# Side-chain changes in a minibinder against a sigma24 family protein

The target is a DNA-directed RNA polymerase specialized sigma24 family protein from Mucilaginibacter, possibly a single domain of it.

Target sequence: MDRDAFDTIYKSYWLPIYNSAFKRLFDPQKASEITQEAFFQLWLSKEQVNAEDVIIFLLKAVRNEVVMLMKKECIYIINPPRMLFEHLPLPGAN

Starting binder: NLSPEGQAGVKELEDKLDKLVEAFRKAKALAKKATPEQARNIANALETILNGEAGEPEGRKKLDEYLSKLTPEIQQAIKEQEANF

Folding the sequences together gives this model.
């Protein structure tokens, strides 16, 4: 698909795709990031994805991003992210 | 405009995403109540399922080993949700 077709798809599907992510995460920033990533993946695959397959492609991309996020959250319980130690002093500075 | 097949495909993906999210929430709740060792085995079991490894003989053996280190309650909870991942 060309750039004009992509722009039309973006305008048509942005809100539905964002709503798909948001209603599962209830986090506007994460939903926005996942939506942006889904469309970025579509752009990278634009020569391989037919217009009729776009919605399925985007929903699969949302699913994959949700999986990655929720997997990280499970790992966080076991092994807190390094950035928490970099941004906050340890309790009691011990 | 989506065909009837396209509409069914969207519904299927959305339904699976709902079940997947529920499965993750349940797994997270189990991990929060677990000992550190149990939580590690829960996370490793989930990773094995999510990477598609459980469909292969070696991955299935690995998954069963992680599950065997969990209480029967936790093991059952993960098995009930495996298809949703």
């Amino acid at each position: 698909m060309d750039r004009d077709a992509f722009d039309t798809i973006y305008k048509s599907y942005w809100l539905p795709i964002y709503n798909s992510a948001f209603k599962r995460l209830f986090d506007p920033q994460k939903a926005s990031e996942i939506t942006q990533e889904a469309f970025f993946q579509l752009w990278l695959s634009k020569e391989q994805v037919n217009a009729e397959d776009v919605i399925i492609f985007l929903l699969k991309a949302v699913r994959n991003e949700v999986v990655m996020l929720m997997k990280k959250e499970c790992i966080y319980i076991i092994n807190p992210p390094r950035m928490l130690f970099e941004h906050l002093p340890l309790p009691g500075a011990n | 405009n989506l065909s009837p097949e396209g509409q069914a495909g969207v519904k299927e993906l959305e339904d699976k995403l709902d079940k997947l999210v529920e499965a993750f929430r349940k797994a997270k709740a189990l991990a929060k109540k677990a000992t550190p060792e149990q939580a590690r085995n829960i996370a490793n079991a989930l990773e094995t399922i999510l990477n598609g490894e459980a469909g292969e003989p070696e991955g299935r053996k690995k998954l069963d080993e992680y599950l065997s280190k969990l209480t029967p309650e936790i093991q059952q909870a993960i098995k009930e949700q495996e298809a949703n991942f």

All structures and binding effects described here come from computation, not from measurement.

## Step 1. L2F and L50F

With L2F and L50F, the binder is predicted to bind worse than the starting design, which remains the incumbent. In the binder's opening loop, Leu2 rests on target Ile55, and Phe2 adds target Tyr13. In helix 2, Leu50 only grazes target Lys71, whereas Phe50 lies against Arg63 and Val67. The added contacts do not explain the loss.

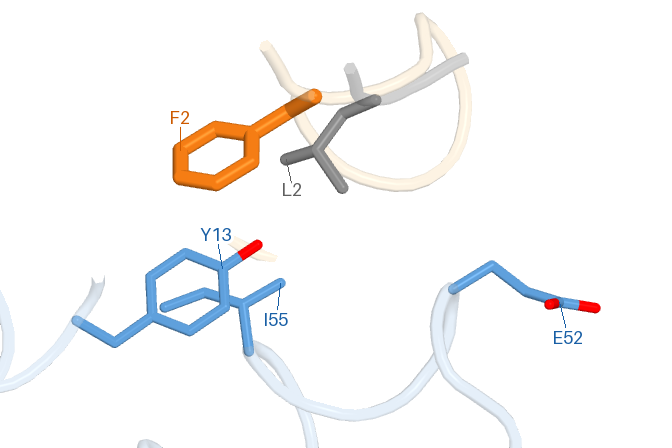
L2F near target Tyr13, Glu52 and Ile55, with the old side chain gray, the new one orange and target residues blue. Throughout, dashed lines are the polar contacts of just the one model drawn; some don't hold up in repeat predictions, and the text doesn't count them.

## Step 2. L2D and N51Q

Predicted binding is much weaker with L2D and N51Q, and both are dropped. No reliable pose emerges, so the new contacts are unknown. Asp2 puts a charge where leucine met target Ile55, and Gln51 lengthens a helix 2 residue that just reached target Lys71. Either could be responsible.

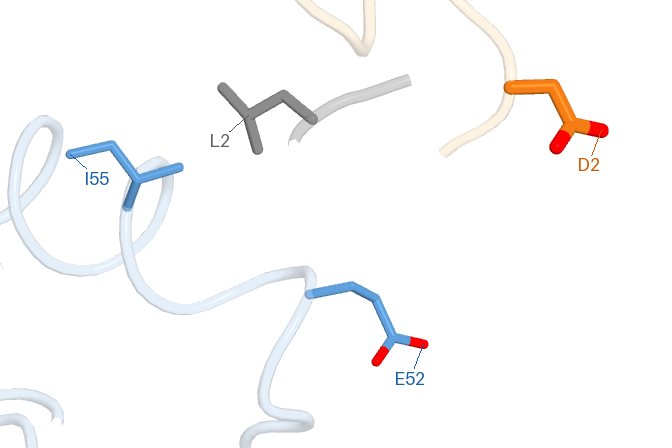
L2D near target Glu52 and Ile55, with the variant laid onto the earlier design's pose.

## Step 3. E14Y and N51D

The pair E14Y and N51D is predicted to bind better and becomes the incumbent. In helix 1, Glu14 hydrogen-bonds to target Ser20 and pairs with Lys23 and Arg24. Tyr14 trades these polar links for packing on Ser20 and Leu59. Asp51 turns a glancing contact with target Lys71 into a salt bridge, a plausible source of the gain, although the two changes are not separated.

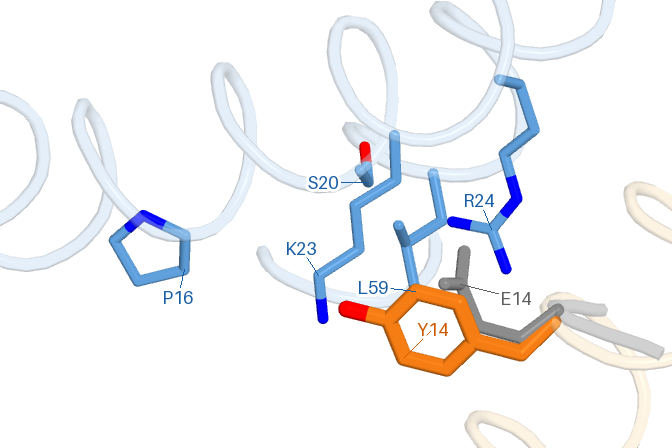
E14Y beside target Pro16, Ser20, Lys23, Arg24 and Leu59.

## Step 4. L13N and L20R

L13N with L20R makes predicted binding far weaker. Both leucines belong to helix 1: Leu13 covers target Ile56, Leu59 and Lys60, and Leu20 covers Arg63, Val67 and Met70. Asn13 hardly reaches the target, Arg20 brings a positive charge close to target Arg63, and the pose shifts. Lost hydrophobic packing and charge repulsion probably both contribute.

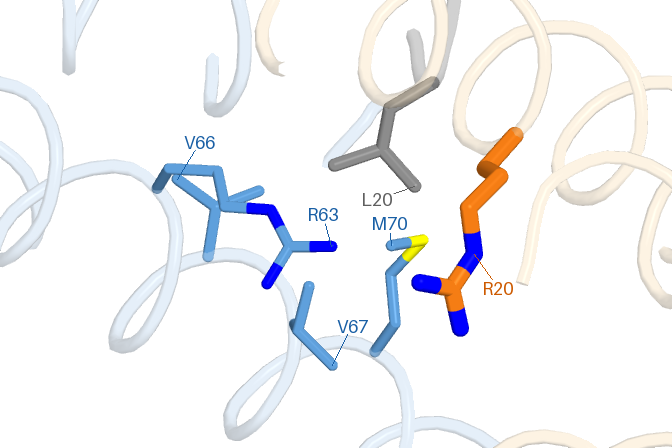
L20R near target Arg63, Val66, Val67 and Met70.

## Step 5. A43E and L50F

Combining A43E and L50F gives a design predicted to bind worse than the incumbent. In helix 2, Ala43 fits against target Cys74, Ile77 and Ile78. The larger, charged Glu43 meets Cys74 and Ile75 instead, and may be ill suited to this nonpolar patch. Phe50 exchanges target Val67 for Cys74. It also appears in step 1, which casts suspicion on it without isolating it.

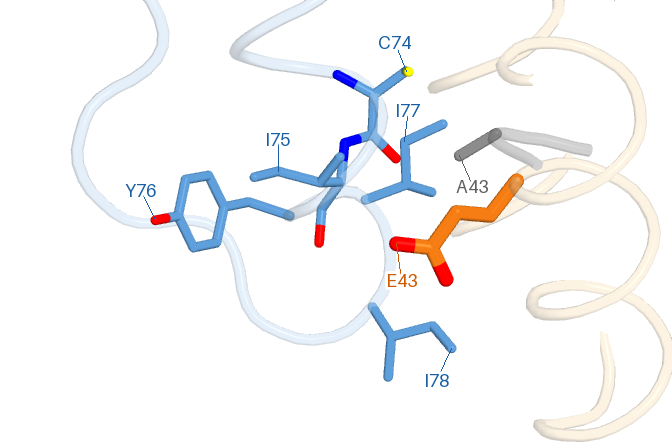
A43E beside target Cys74, Ile75, Tyr76, Ile77 and Ile78.

## Step 6. K28R

On its own, K28R is predicted to bind much worse and is discarded. Lys28, in helix 1, lies against target Glu73 and forms a salt bridge with it. Arginine keeps the charge, yet the variant yields no dependable pose. Its longer side chain and broad guanidinium group may fit poorly here, though there are no new contacts to confirm this.

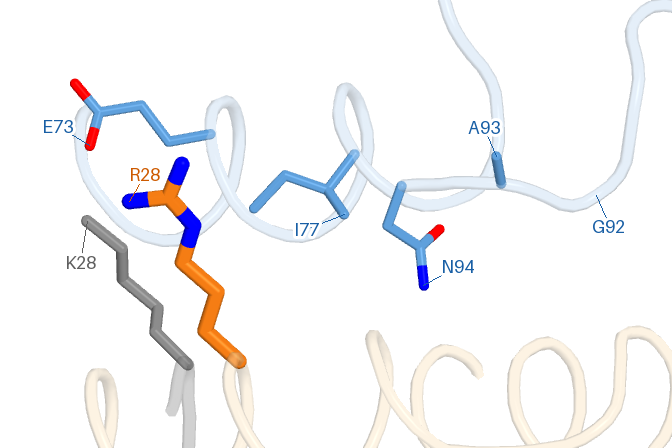
K28R near target Glu73, Ile77, Gly92, Ala93 and Asn94.

## Step 7. F24I and R25N

Predicted binding falls sharply with F24I and R25N, both in helix 1. The ring of Phe24 spans target Met70, Glu73 and Cys74, while the smaller Ile24 misses Glu73. Arg25 only brushes target Arg24, and Asn25 holds no contact. The pose shifts, pulling binder Val10 off Ile55 and Leu13 off Ile56 and Leu59. This suggests that the ring helps seat the helix.

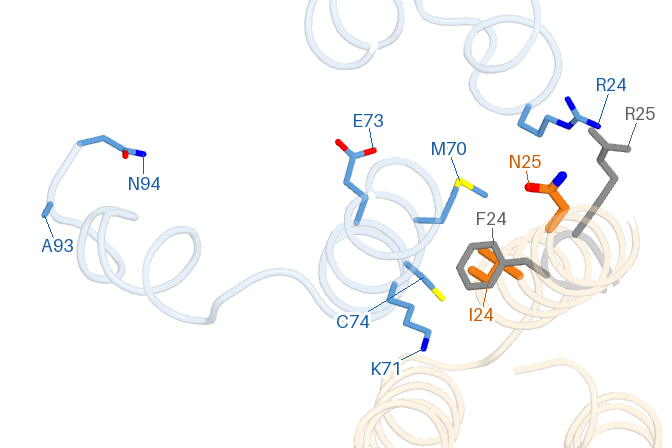
F24I and R25N near target Arg24, Met70, Lys71, Glu73, Cys74, Ala93 and Asn94.

## Step 8. D18V and L50H

The variant with D18V and L50H is predicted to bind far worse. In helix 1, Val18 still touches target Arg24 but cannot replace the salt bridge made by Asp18. The more polar His50 keeps target Met70 and Lys71 but lets go of Val67. Both losses are plausible costs, and their shares are unknown.

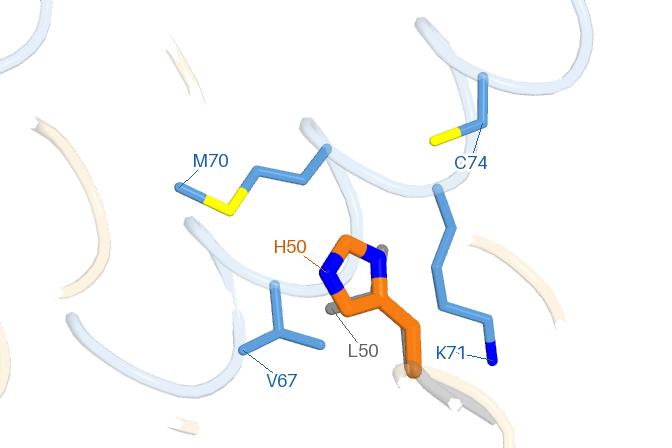
L50H beside target Val67, Met70, Lys71 and Cys74.

## Step 9. R25K

With R25K alone, predicted binding is stronger, and this design takes over as the incumbent. Arg25 makes only marginal contact with target Arg24, and Lys25 has no lasting contact at all. Removing a guanidinium group from beside a target arginine might help, but the charge is unchanged and the contacts offer no clear explanation.

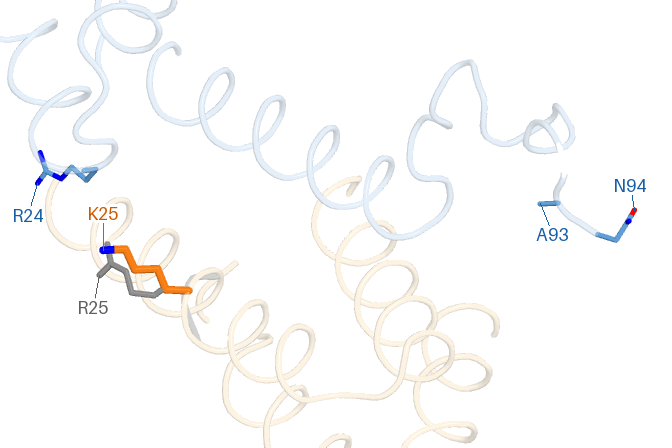
R25K near target Arg24, Ala93 and Asn94.

## Step 10. L20V and K28R

Together, L20V and K28R weaken predicted binding greatly. The shorter Val20 touches target Val67 in place of Arg63 and Met70. Arg28 lies on target Ile77 and makes no salt bridge to Glu73, supporting the idea that lysine's shape suits that pairing. Since K28R is damaging by itself, the effect of Val20 cannot be judged.

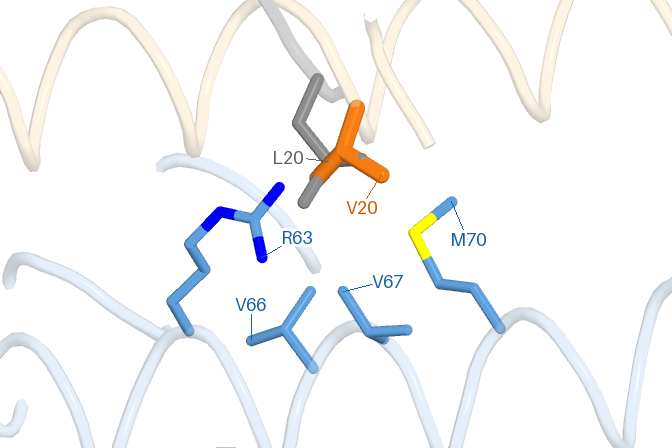
L20V near target Arg63, Val66, Val67 and Met70.

## Step 11. Y14E and L50M

Y14E with L50M is predicted to bind much worse, leaving the incumbent in place. Glu14 gives up tyrosine's packing on target Leu59 but regains hydrogen bonds to Ser20 and Arg24 and a salt bridge to Arg24. Met50 retains only Lys71 from leucine's patch of target Val67, Met70 and Lys71. The flexible methionine may fill this site less well than branched leucine.

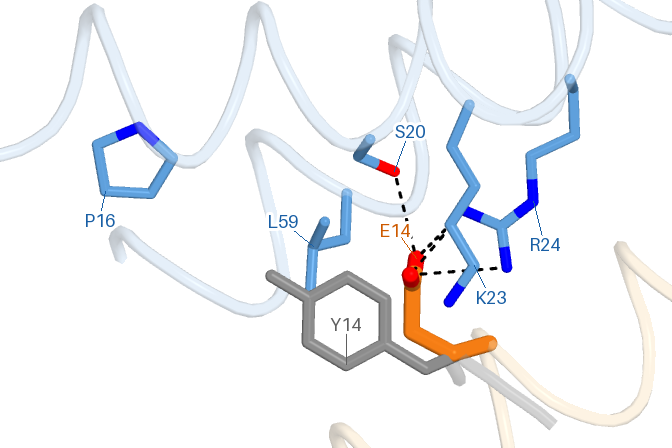
Y14E beside target Pro16, Ser20, Lys23, Arg24 and Leu59.

## Step 12. Y14E and E47L

Predicted binding is stronger with Y14E and E47L, and both pass into the new incumbent. Glu14 makes the same polar links as in step 11. In helix 2, Glu47 skims target Cys74, Ile75 and Ile78, whereas Leu47 settles against Lys71 and Cys74, probably a better match for this largely nonpolar surface. Because steps 11 and 12 share Y14E, the gap between them comes from Leu47, Met50 or both.

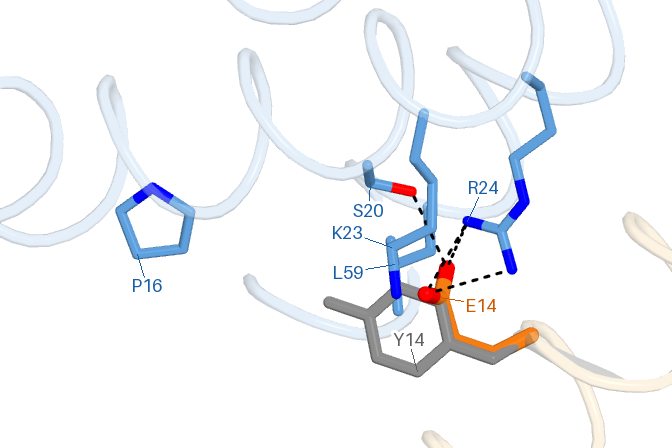
Y14E with target Pro16, Ser20, Lys23, Arg24 and Leu59 around it.

## Step 13. F85A

The single change F85A leaves predicted binding far weaker. Phe85, in the loop that ends the binder, scarcely touches target Arg63, and Ala85 makes no stable contact. Elsewhere, binder Leu13 loses Ile56 and Leu20 loses Arg63. So small a direct contact hardly accounts for the result, and the ring may instead support the binder's own fold.

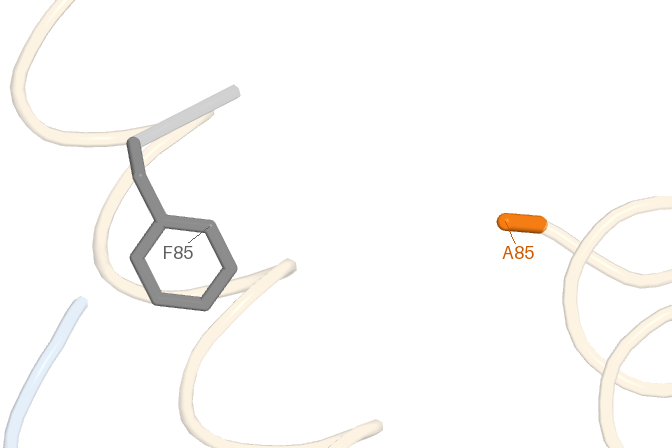
F85A, with the old binder laid onto the new pose and no target residue close enough to draw.

## Step 14. L13I and V21A

L13I and V21A leave predicted binding about the same, so the incumbent stays. Ile13 covers target Ile56, Leu59 and Lys60 just as leucine does, and in the same helix Ala21 preserves valine's contact with target Arg24. Binder Leu17 loses Val66 and Leu20 loses Arg63, with little apparent cost.

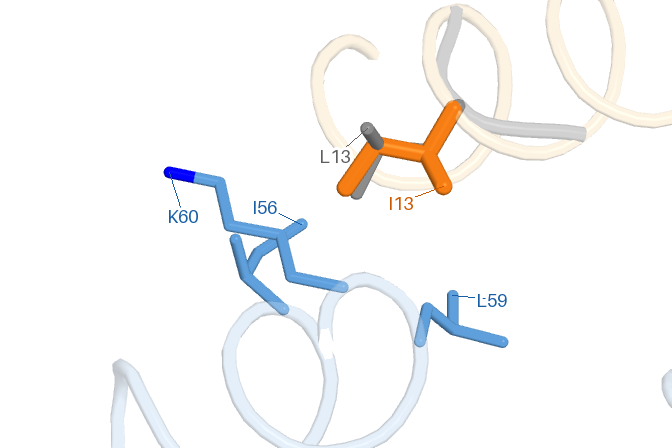
L13I beside target Ile56, Leu59 and Lys60.

## Step 15. E5L and L13A

The design with E5L and L13A is predicted to bind about as well as the incumbent and is not adopted. Position 5, early in helix 1, holds no target contact with either residue. Ala13 keeps only target Leu59, so bulk at position 13 seems dispensable. The loss in step 4 therefore more likely reflects asparagine's polarity or Arg20.

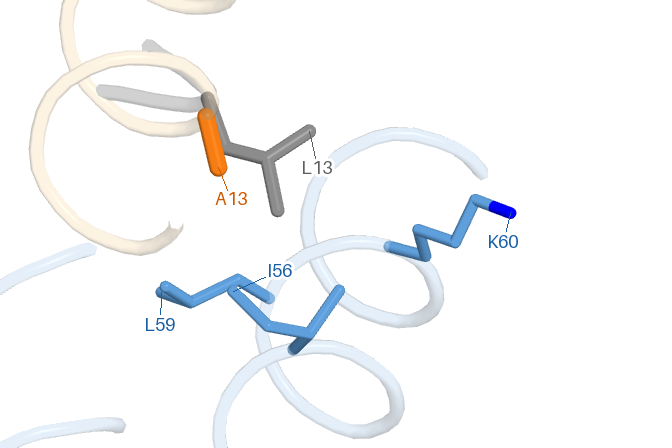
L13A beside target Ile56, Leu59 and Lys60.

## Step 16. L2V and R40A

Predicted binding is essentially unchanged by L2V and R40A, and neither is kept. Val2 leaves target Ile55 and just reaches Tyr13. In helix 2, Arg40 rests on target Ile78, while Ala40 only grazes Ile77 and Ile78. Both original contacts appear to be peripheral.

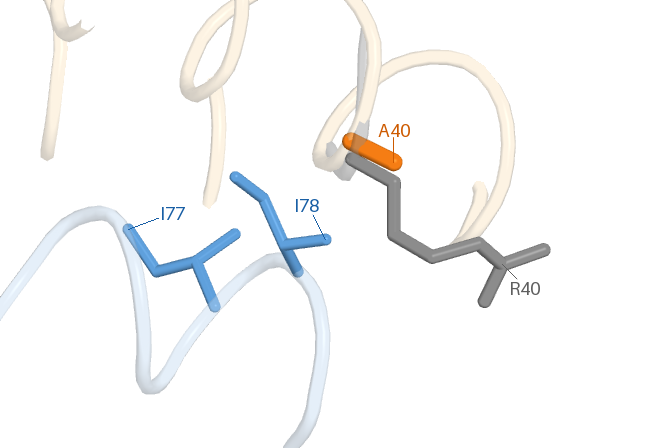
R40A near target Ile77 and Ile78.

## Step 17. L2P

L2P makes no appreciable difference to predicted binding, and the incumbent stands. Pro2 gives up leucine's contact with target Ile55 and finds no replacement. That contact evidently matters little, so its loss alone is unlikely to explain step 2.

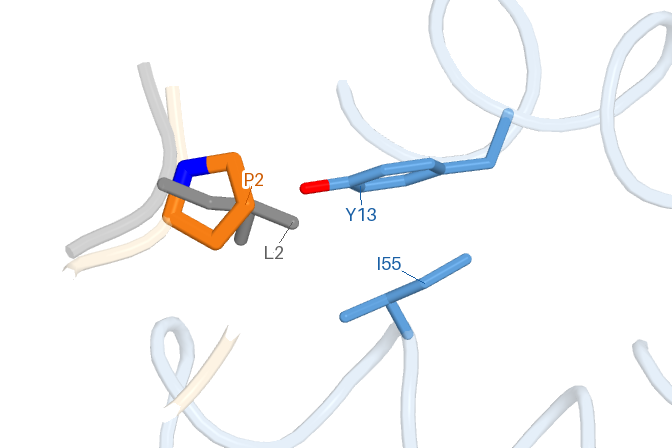
L2P near target Tyr13 and Ile55.

## Step 18. E14G and F24S

With E14G and F24S, the binder is predicted to bind far worse. Gly14 keeps a backbone hydrogen bond with target Arg24 but loses the salt bridge and the bond to Ser20, and glycine also tends to destabilize helices. Ser24 touches only target Met70, where the ring also reaches Glu73, Cys74 and Leu90. Either change could account for the drop.

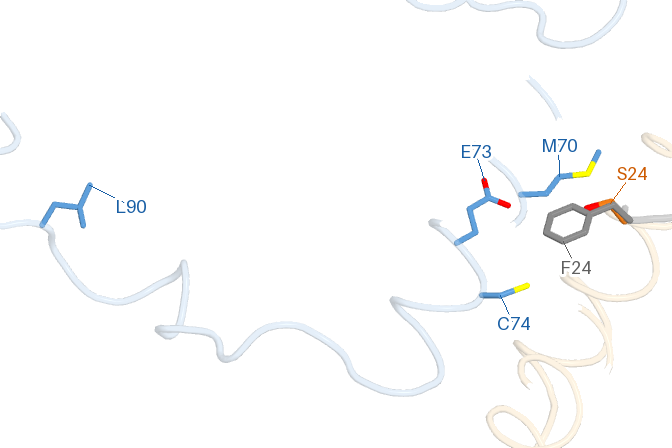
F24S near target Met70, Glu73, Cys74 and Leu90.

## What the target wants from a binder

The best design is the incumbent from step 12. It differs from the start by R25K, E47L and N51D, has a confidently modelled interface, and is predicted to bind far better.

Final binder: NLSPEGQAGVKELEDKLDKLVEAFKKAKALAKKATPEQARNIANALLTILDGEAGEPEGRKKLDEYLSKLTPEIQQAIKEQEANF

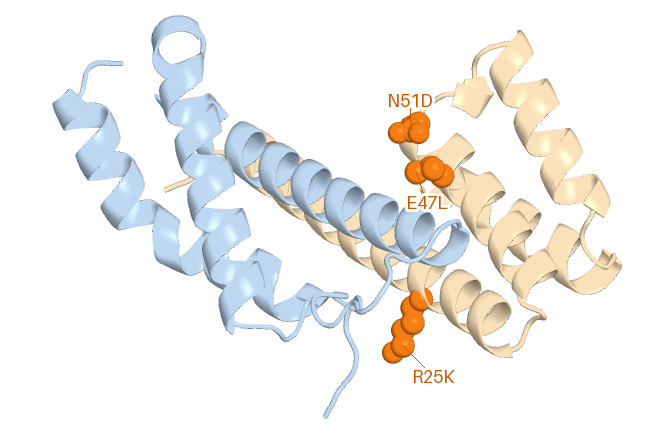
The whole final complex, with the target pale blue, the binder pale orange and side chains that differ from the start as orange spheres.

The predictions favor two helices laying hydrophobic side chains along the target from Ile55 to Ile78. On binder helix 1, Val10 and Leu13 cover the area around target Leu59, Leu17 and Leu20 meet Arg63, and the large ring of Phe24 spans Met70 to Cys74. On helix 2, a small Ala43 faces target Ile77 and Ile78, while Leu46, Leu47 and Leu50 cover the stretch from Val67 to Cys74.

Around this core, they favor complementary charges: binder Glu14 and Asp18 at target Arg24, Lys28 at Glu73, and Asp51 at Lys71. Tyrosine is also workable at position 14, and lysine is preferred to arginine at 25. There is room for variation at binder positions 5, 21 and 40, for smaller nonpolar residues at 13, and for valine or proline at 2.

The clearest changes to avoid are K28R and F85A, each of which greatly weakens predicted binding by itself. With less certainty, since these changes came in pairs, the predictions also disfavor shrinking Phe24, replacing Leu50, removing the charge of Asp18, placing a positive charge near target Arg63, and putting glutamate against the nonpolar patch opposite binder position 43.